The target is a DUF4259 domain-containing protein from Myxococcota.

Target sequence: MGVWGDLPWDNDYALDFAADALGSMVQRVHERLAASRRETDAADLCAAVACCDLFVRLAPYWDPDSFEEDFTLAEQVLRGALEEKKRDGERYSYEQRLLACLETYRTTDPLLLGGVPSALGVTAP

Starting binder sequence: SRRVAELVAEAQRKAEELRRLLSTSPSPQLFLFPVHRARLRRKMEEGARKGDVAALEKVVAKLDDLFRRGEKKVAIVRAQERAAQ

Modelled complex:
Amino acid sequence: MGVWGDLPWDNDYALDFAADALGSMVQRVHERLAASRRETDAADLCAAVACCDLFVRLAPYWDPDSFEEDFTLAEQVLRGALEEKKRDGERYSYEQRLLACLETYRTTDPLLLGGVPSALGVTAP
Amino acid sequence: SRRVAELVAEAQRKAEELRRLLSTSPSPQLFLFPVHRARLRRKMEEGARKGDVAALEKVVAKLDDLFRRGEKKVAIVRAQERAAQ
């Protein structure tokens, strides 16, 4: 454990806190996405889509061991939500943008990207 | 066991290599690399307590992967800094 500078993250104490906090968030998102596979544990559609947003934003921190599983779950949630909104005549541009972010992650390492994919700011029809 | 101790030492060496790499280009854009290193150190400590050789082997492999990704990110940051001149 050490301190090597004056900036907020220039010490092991801050980094241990960040690892714990982000790890807890990743675990909670993972648990909610996994629950979306079971109808008896069905989440509110809004909450499930919000978990996909969190996945996109937390992807740079995601554990490589679970990334592919949670990516697949997030994609399934978003595609399902998008199709339901299309059938109901509702807006689905948010789901389209999140799906585009997932497509960016297919070809670009989230850790290297330096931020949320630019597709999140792209307006869909 | 001896295998556990060897893997812990290897993980510690790889974590230090990553720290040195990141220190060559101190940038806020590298923030998550030290966070991932801290997460892997905690996984190493848990694996060592449990004597879990497989978990420790995964930590070493993940540190190798993180180092390679760190090299790529440092190169990206340096190229961006040059382009800004």

Every structure and effect on binding described here comes from a prediction model, so each is a plausible guess and none is a measurement.

The first candidate makes the replacement F31N in the binder's second helix, where phenylalanine rests against target W9. The model finds it about as likely to bind as the parent sequence, meaning the best design so far, which stays as it is. Asparagine still reaches W9, suggesting that this contact does not require an aromatic ring.

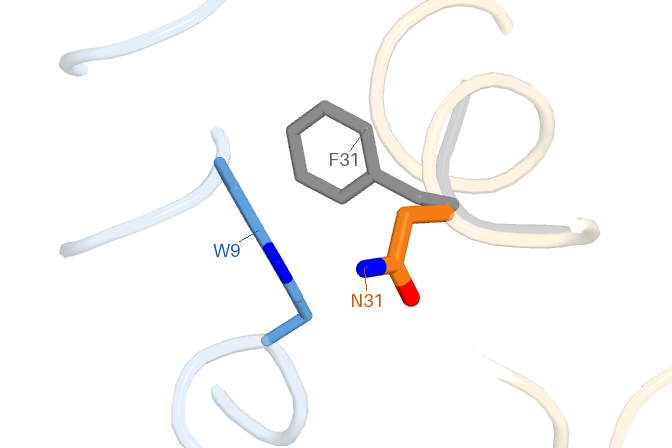
F31N beside target W9, with the old side chain in gray, the new one in orange and target residues in blue. The close-ups each come from a single predicted structure, whose polar contacts are dashed; the text goes by what most predictions agree on, which may be fewer bonds.

In the third helix, K62R replaces a lysine that forms salt bridges with target D63 and D65. This candidate outperforms the parent sequence in silico and takes its place. Arginine keeps the D65 bridge, gives up D63 and lies against target P64. Binder K43 also gains a bridge to D65, while binder V35 loses touch with target Y61. Arginine's broad, flat end may suit this loop because it can rest on a proline while pairing with an acid.

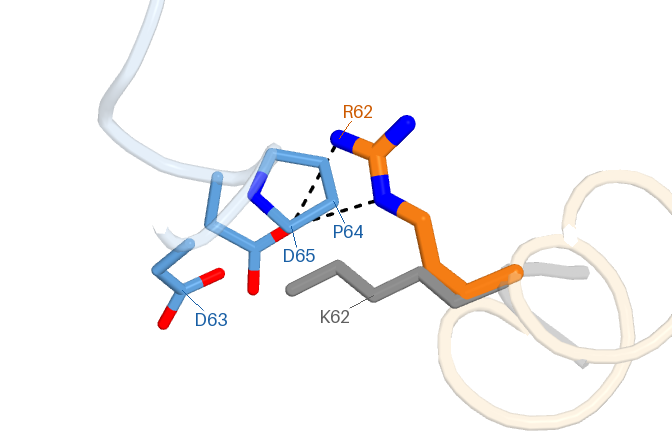
K62R with target D63, P64 and D65.

F33N changes a second-helix phenylalanine that sits on target L111. By the model, the candidate is far less likely to bind, and it is dropped. No reliable bound arrangement emerges, so there are no new contacts to read. A reasonable inference is that L111 needs a nonpolar partner here, which a small polar amide cannot be.

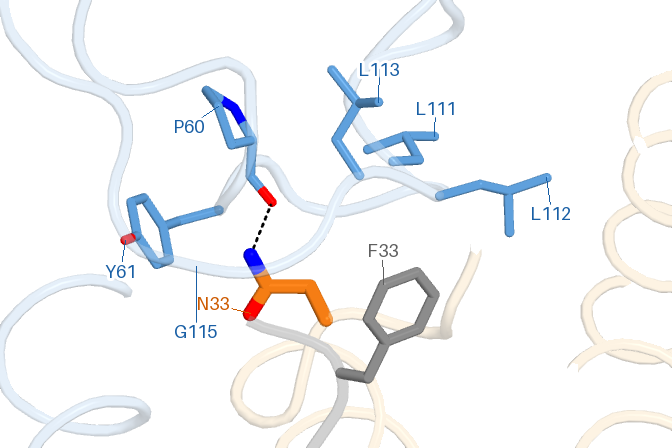
F33N with target P60, Y61, L111, L112, L113 and G115.

Next door, L32P replaces a leucine that touches target P60, Y61 and L111. The result outperforms by a wide margin in silico and becomes the parent sequence. Proline keeps the same partners, but contacts shift around it: binder R19 meets target W4, binder F31 reaches Y61, and binder V35 trades target A18 for L22. Proline restricts the backbone and is often tolerated near the start of a helix, so it may hold this segment in a shape that fits the target better.

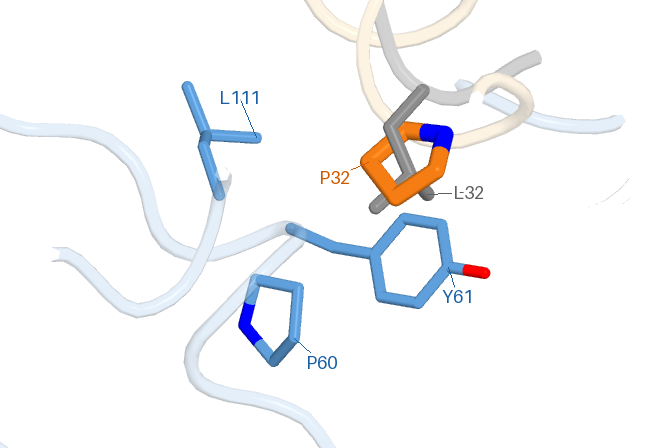
L32P with target P60, Y61 and L111.

F31Y adds a hydroxyl to the binder ring that now touches both target W9 and Y61. The candidate comes out level in silico and is not kept. Tyrosine retains W9 but not Y61, and binder R19 and V35 lose their contacts with target W4 and L22. Those contacts arrived with L32P, so they probably do not explain its benefit by themselves.

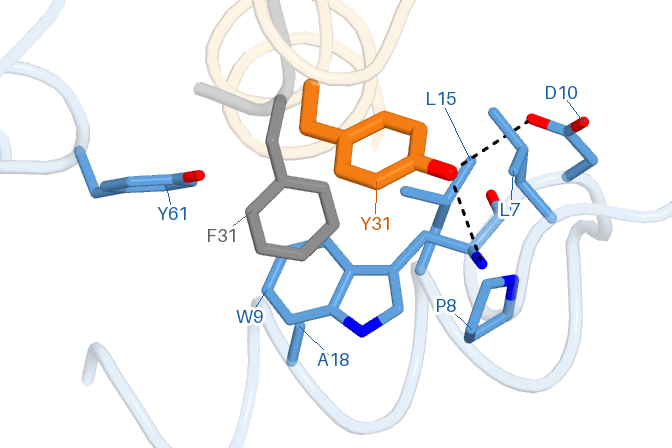
F31Y with target L7, P8, W9, D10, L15, A18 and Y61.

R39S shortens a second-helix arginine that lies against target D63. The modelled chance of binding hardly moves, and the parent sequence stands. Serine only grazes target A19. Elsewhere, binder V35 regains target A18, binder H36 leaves target L111, and binder K43 loses its bridge to D65. A long side chain at 39 appears to be optional.

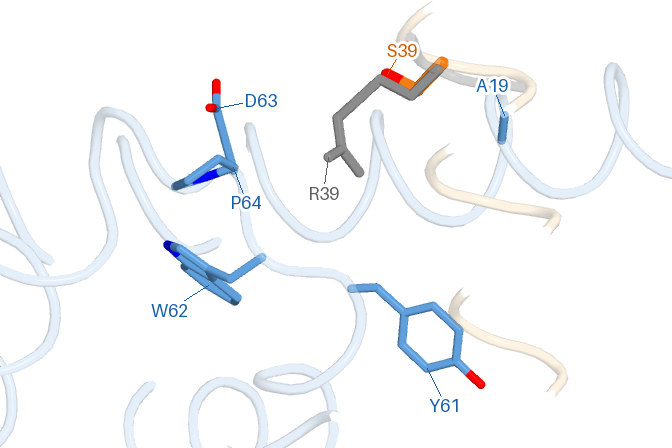
R39S with target A19, Y61, W62, D63 and P64.

On the binder's first helix, R19I replaces the arginine that leans on target W4. In silico the candidate matches the parent sequence, so arginine stays. Isoleucine also leans on W4, which suggests that the tryptophan wants a surface to rest against and does not require a positive charge.

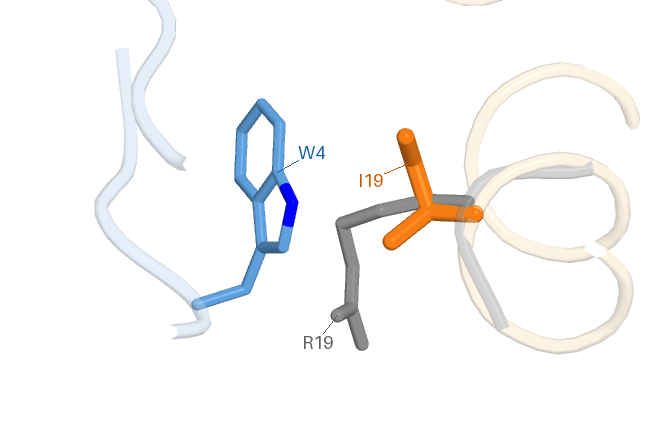
R19I beside target W4.

R19Y puts an aromatic ring in place of that same arginine beside target W4. The model rates it neither more nor less likely to bind, and it is set aside. Tyrosine maintains the W4 contact, again pointing to bulk as sufficient. Salt bridges from binder R37 to target D12 and from binder K58 to target D65 disappear without evident cost.

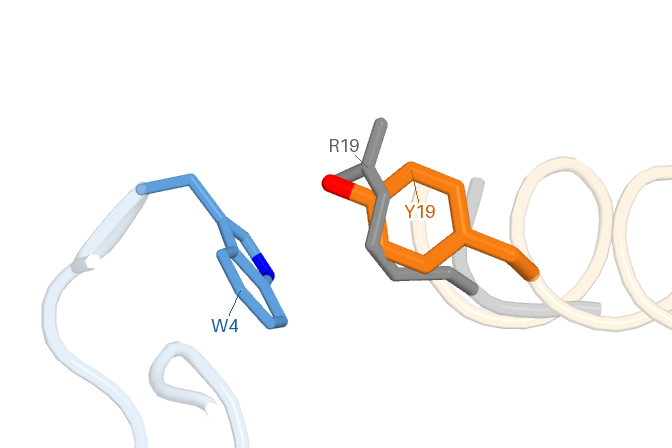
R19Y beside target W4.

The next candidate combines Q29R, P34K, R39K and K73A. In the parent sequence, Q29 brushes target G114, P34 rests on target L15, and R39 lies against target D63. K73, on the third helix, touches target L112 and hydrogen-bonds to the backbone of L112 and L113. The combination is more likely to bind, by the model, and all four replacements are carried forward.

R29 now bonds to the backbone of L112 and L113 and contacts G114, while A73 scarcely reaches L112. K34 keeps the L15 contact, and K39 bonds to the backbone of target Y61. Binder R41 settles against target D12, whereas binder P32 loses L111 and binder K43 loses its D65 bridge. In effect, position 29 takes over the backbone bonds from position 73. Removing a proline from within the helix might also help, but no single replacement can be given the credit.

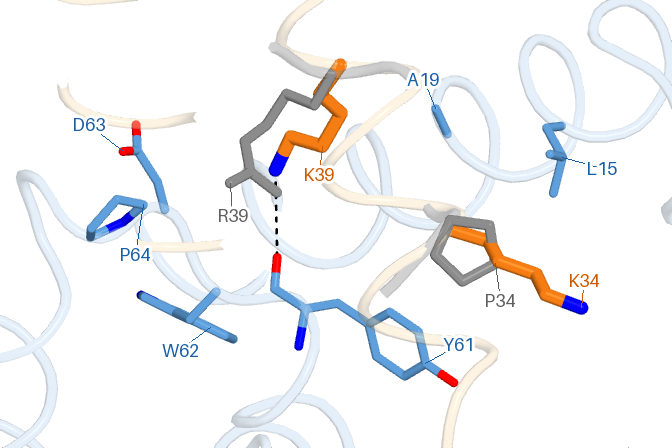
R39K and P34K with target L15, A19, Y61, W62, D63 and P64.

F33L exchanges the binder ring on target L111 for a branched aliphatic side chain. Performance in silico is essentially unchanged, and phenylalanine remains. Leucine covers L111 too. Set beside F33N, this suggests that the position depends on hydrophobic character more than on aromaticity.

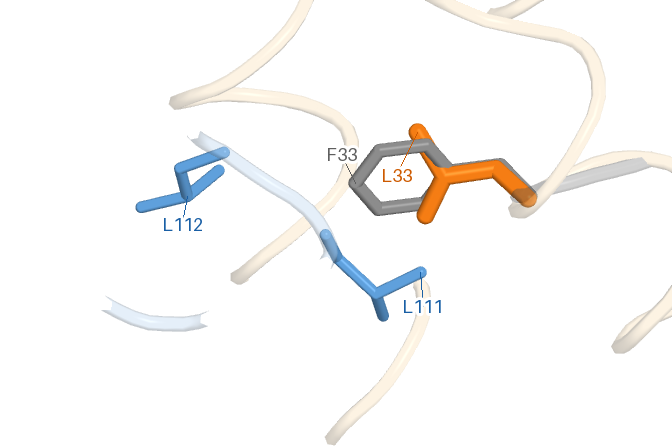
F33L with target L111 and L112.

R29K replaces the binder arginine that bonds to the backbone of target L112 and L113 and touches G114. The model sees little difference in the likelihood of binding, so the parent sequence is retained. Lysine keeps G114 but makes neither backbone bond. Those bonds therefore seem dispensable, and are unlikely to be the whole reason the earlier combination helped.

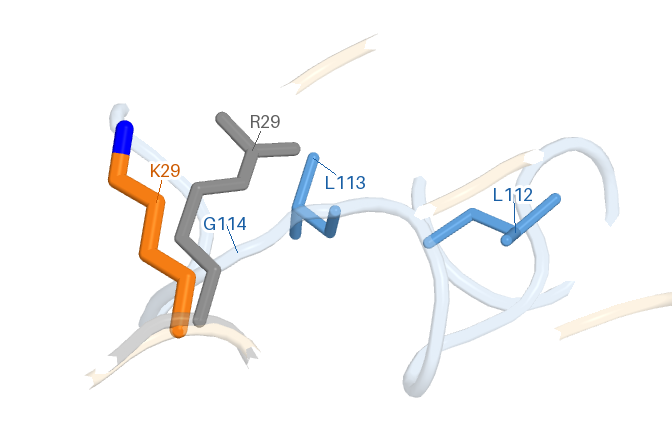
R29K with target L112, L113 and G114.

Farther along the second helix, R42Q alters an arginine that forms a salt bridge with target D20 and a hydrogen bond to the backbone of target D16. It ties with the parent sequence in silico and is not adopted. Glutamine hydrogen-bonds to D20, so a neutral polar group appears adequate here.

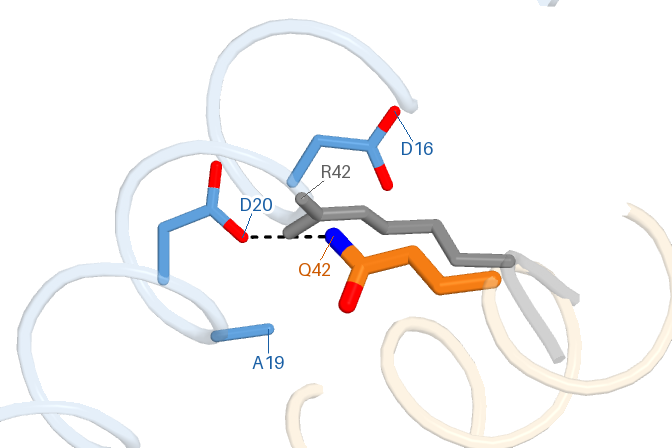
R42Q with target D16, A19 and D20.

R41W replaces the neighbouring binder arginine, which lies against target D12 and forms salt bridges with D12 and D16. This candidate underperforms in silico and is discarded. Tryptophan finds no stable partner on the target, although binder F31 gains contacts with target A18 and L22. The likely problem is that a bulky neutral ring cannot balance the aspartates as arginine does.

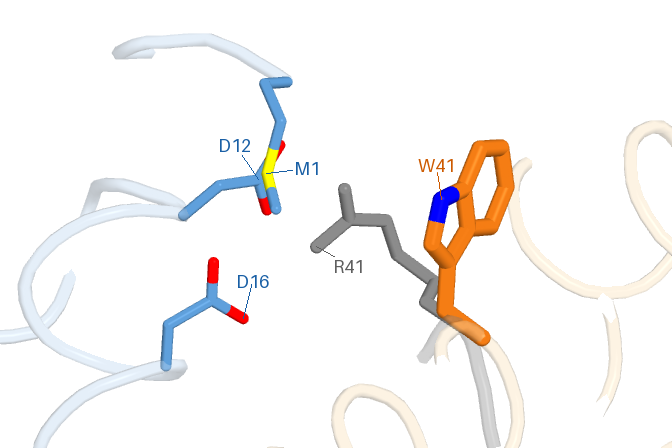
R41W with target M1, D12 and D16.

Another candidate brings together F31M, F33Y, R37L and A73L. Beforehand, F31 touches target W9 and Y61, F33 sits on target L111, R37 forms a salt bridge with target D12, and A73 just reaches target L112. The model judges it much less likely to bind, and none of the replacements is kept.

M31 holds the old partners and adds target L15. Y33 stays on L111 and bonds to its backbone, L73 only skims L111 and L112, and L37 has no lasting target contact. Binder K34 gains target W4 and a bridge to D10, and binder K39 trades its Y61 backbone bond for contact with target A19. Binder H36 loses L111, and binder R41 no longer lies against D12. Lost charge near D12 is a plausible contributor, but this candidate cannot separate the causes. It does show that new contacts need not improve a prediction.

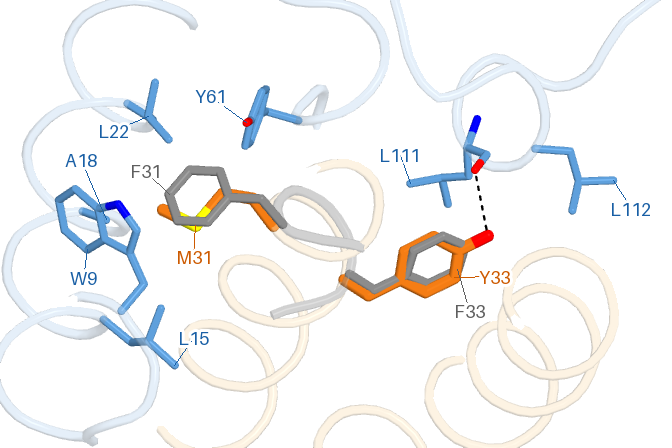
F31M and F33Y with target W9, L15, A18, L22, Y61, L111 and L112.

R19D reverses the charge of the first-helix residue that leans on target W4. The candidate is less likely to bind, by the model, and is left behind. Aspartate makes no steady contact, and binder R37 and R41 both lose their bridges to target D12. Since isoleucine and tyrosine are tolerated, losing the positive charge is probably not the cause. Aspartate may be too short and polar for W4, and may also be repelled by the acidic target surface.

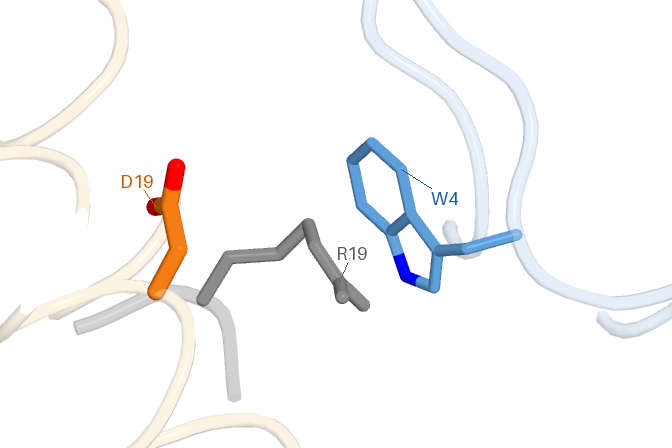
R19D beside target W4.

F33M offers target L111 a flexible methionine in place of the binder's phenylalanine. In silico the two sequences are on a par, and the parent sequence carries on. Methionine maintains the L111 contact, supporting the idea that several nonpolar shapes can serve here.

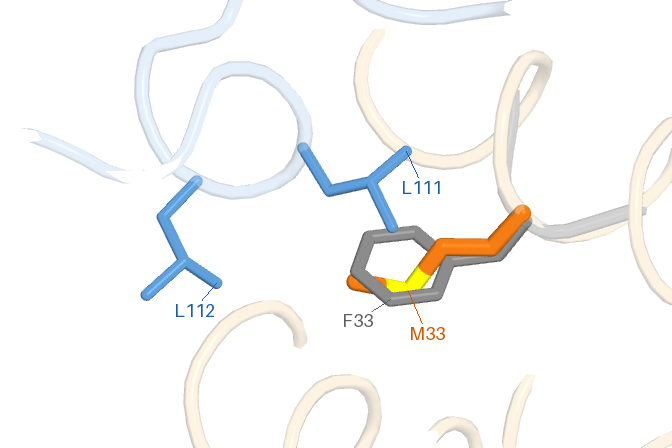
F33M with target L111 and L112.

R42N puts a short amide where the binder's arginine engages target D20 and the backbone of D16. Modelled binding is about as likely as before, and arginine is retained. Asparagine makes only a glancing contact with D16 and none with D20. Even the hydrogen bond that glutamine makes thus appears unnecessary.

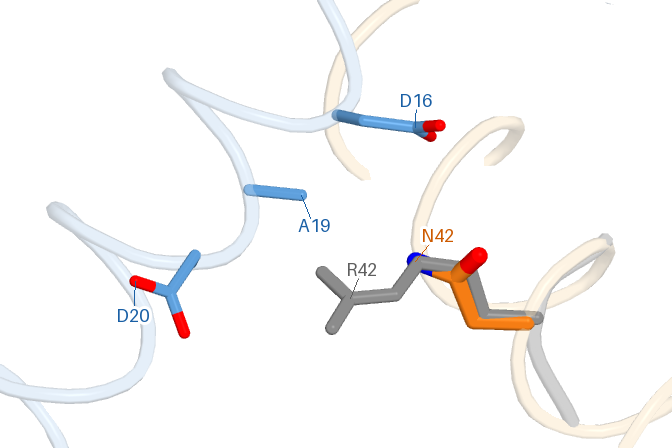
R42N with target D16, A19 and D20.

R37L, now on its own, replaces the binder arginine paired with target D12. It underperforms the parent sequence in silico and is not kept. Leucine has no steady partner, and binder R41 loses its D16 bridge and its close packing against D12. New contacts from binder P26, F31 and K34 to target L7, A18 and W4, respectively, do not compensate. Because R19Y loses the R37 bridge without penalty, positive charge near this acidic patch may matter more than that particular pairing. R37L may also explain part of the larger drop in the combination that includes it.

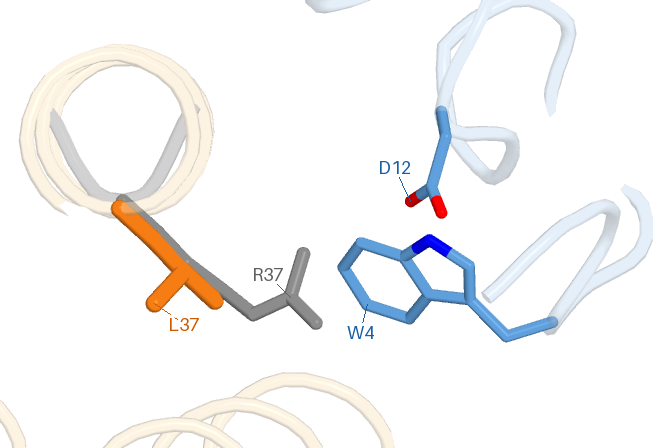
R37L with target W4 and D12.

The best design overall carries Q29R, L32P, P34K, R39K, K62R and K73A. It far outperforms the starting binder in silico, and its interface is predicted with confidence.

Final binder sequence: SRRVAELVAEAQRKAEELRRLLSTSPSPRLFPFKVHRAKLRRKMEEGARKGDVAALEKVVARLDDLFRRGEKAVAIVRAQERAAQ

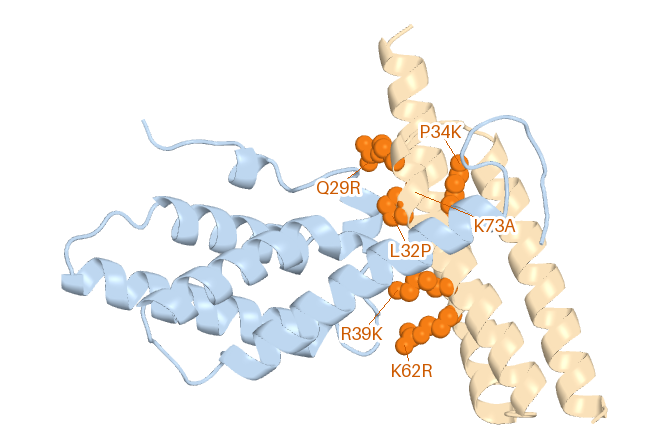
The final complex, with the target in pale blue, the binder in pale orange and side chains that differ from the start as orange spheres.

The predictions favor a binder whose second helix presents both a nonpolar face and positive charge. They favor proline at 32, against target P60 and Y61, and a hydrophobic side chain at 33 on target L111, whether phenylalanine, leucine or methionine. Binder V35, H36 and A38 fill out this face against target L15, A19, L22, Y61 and L111, though they are never varied. Arginines at 37 and 41 suit target D12 and D16, and on the third helix arginine is preferred over lysine at 62, beside target P64 and D65.

Binder position 19 does well with a side chain large enough to rest on target W4, while 29, 31, 39 and 42 accept the single replacements tried. The predictions argue against a small polar residue at 33, an acid at 19, and trading the charge at 37 or 41 for hydrophobic bulk.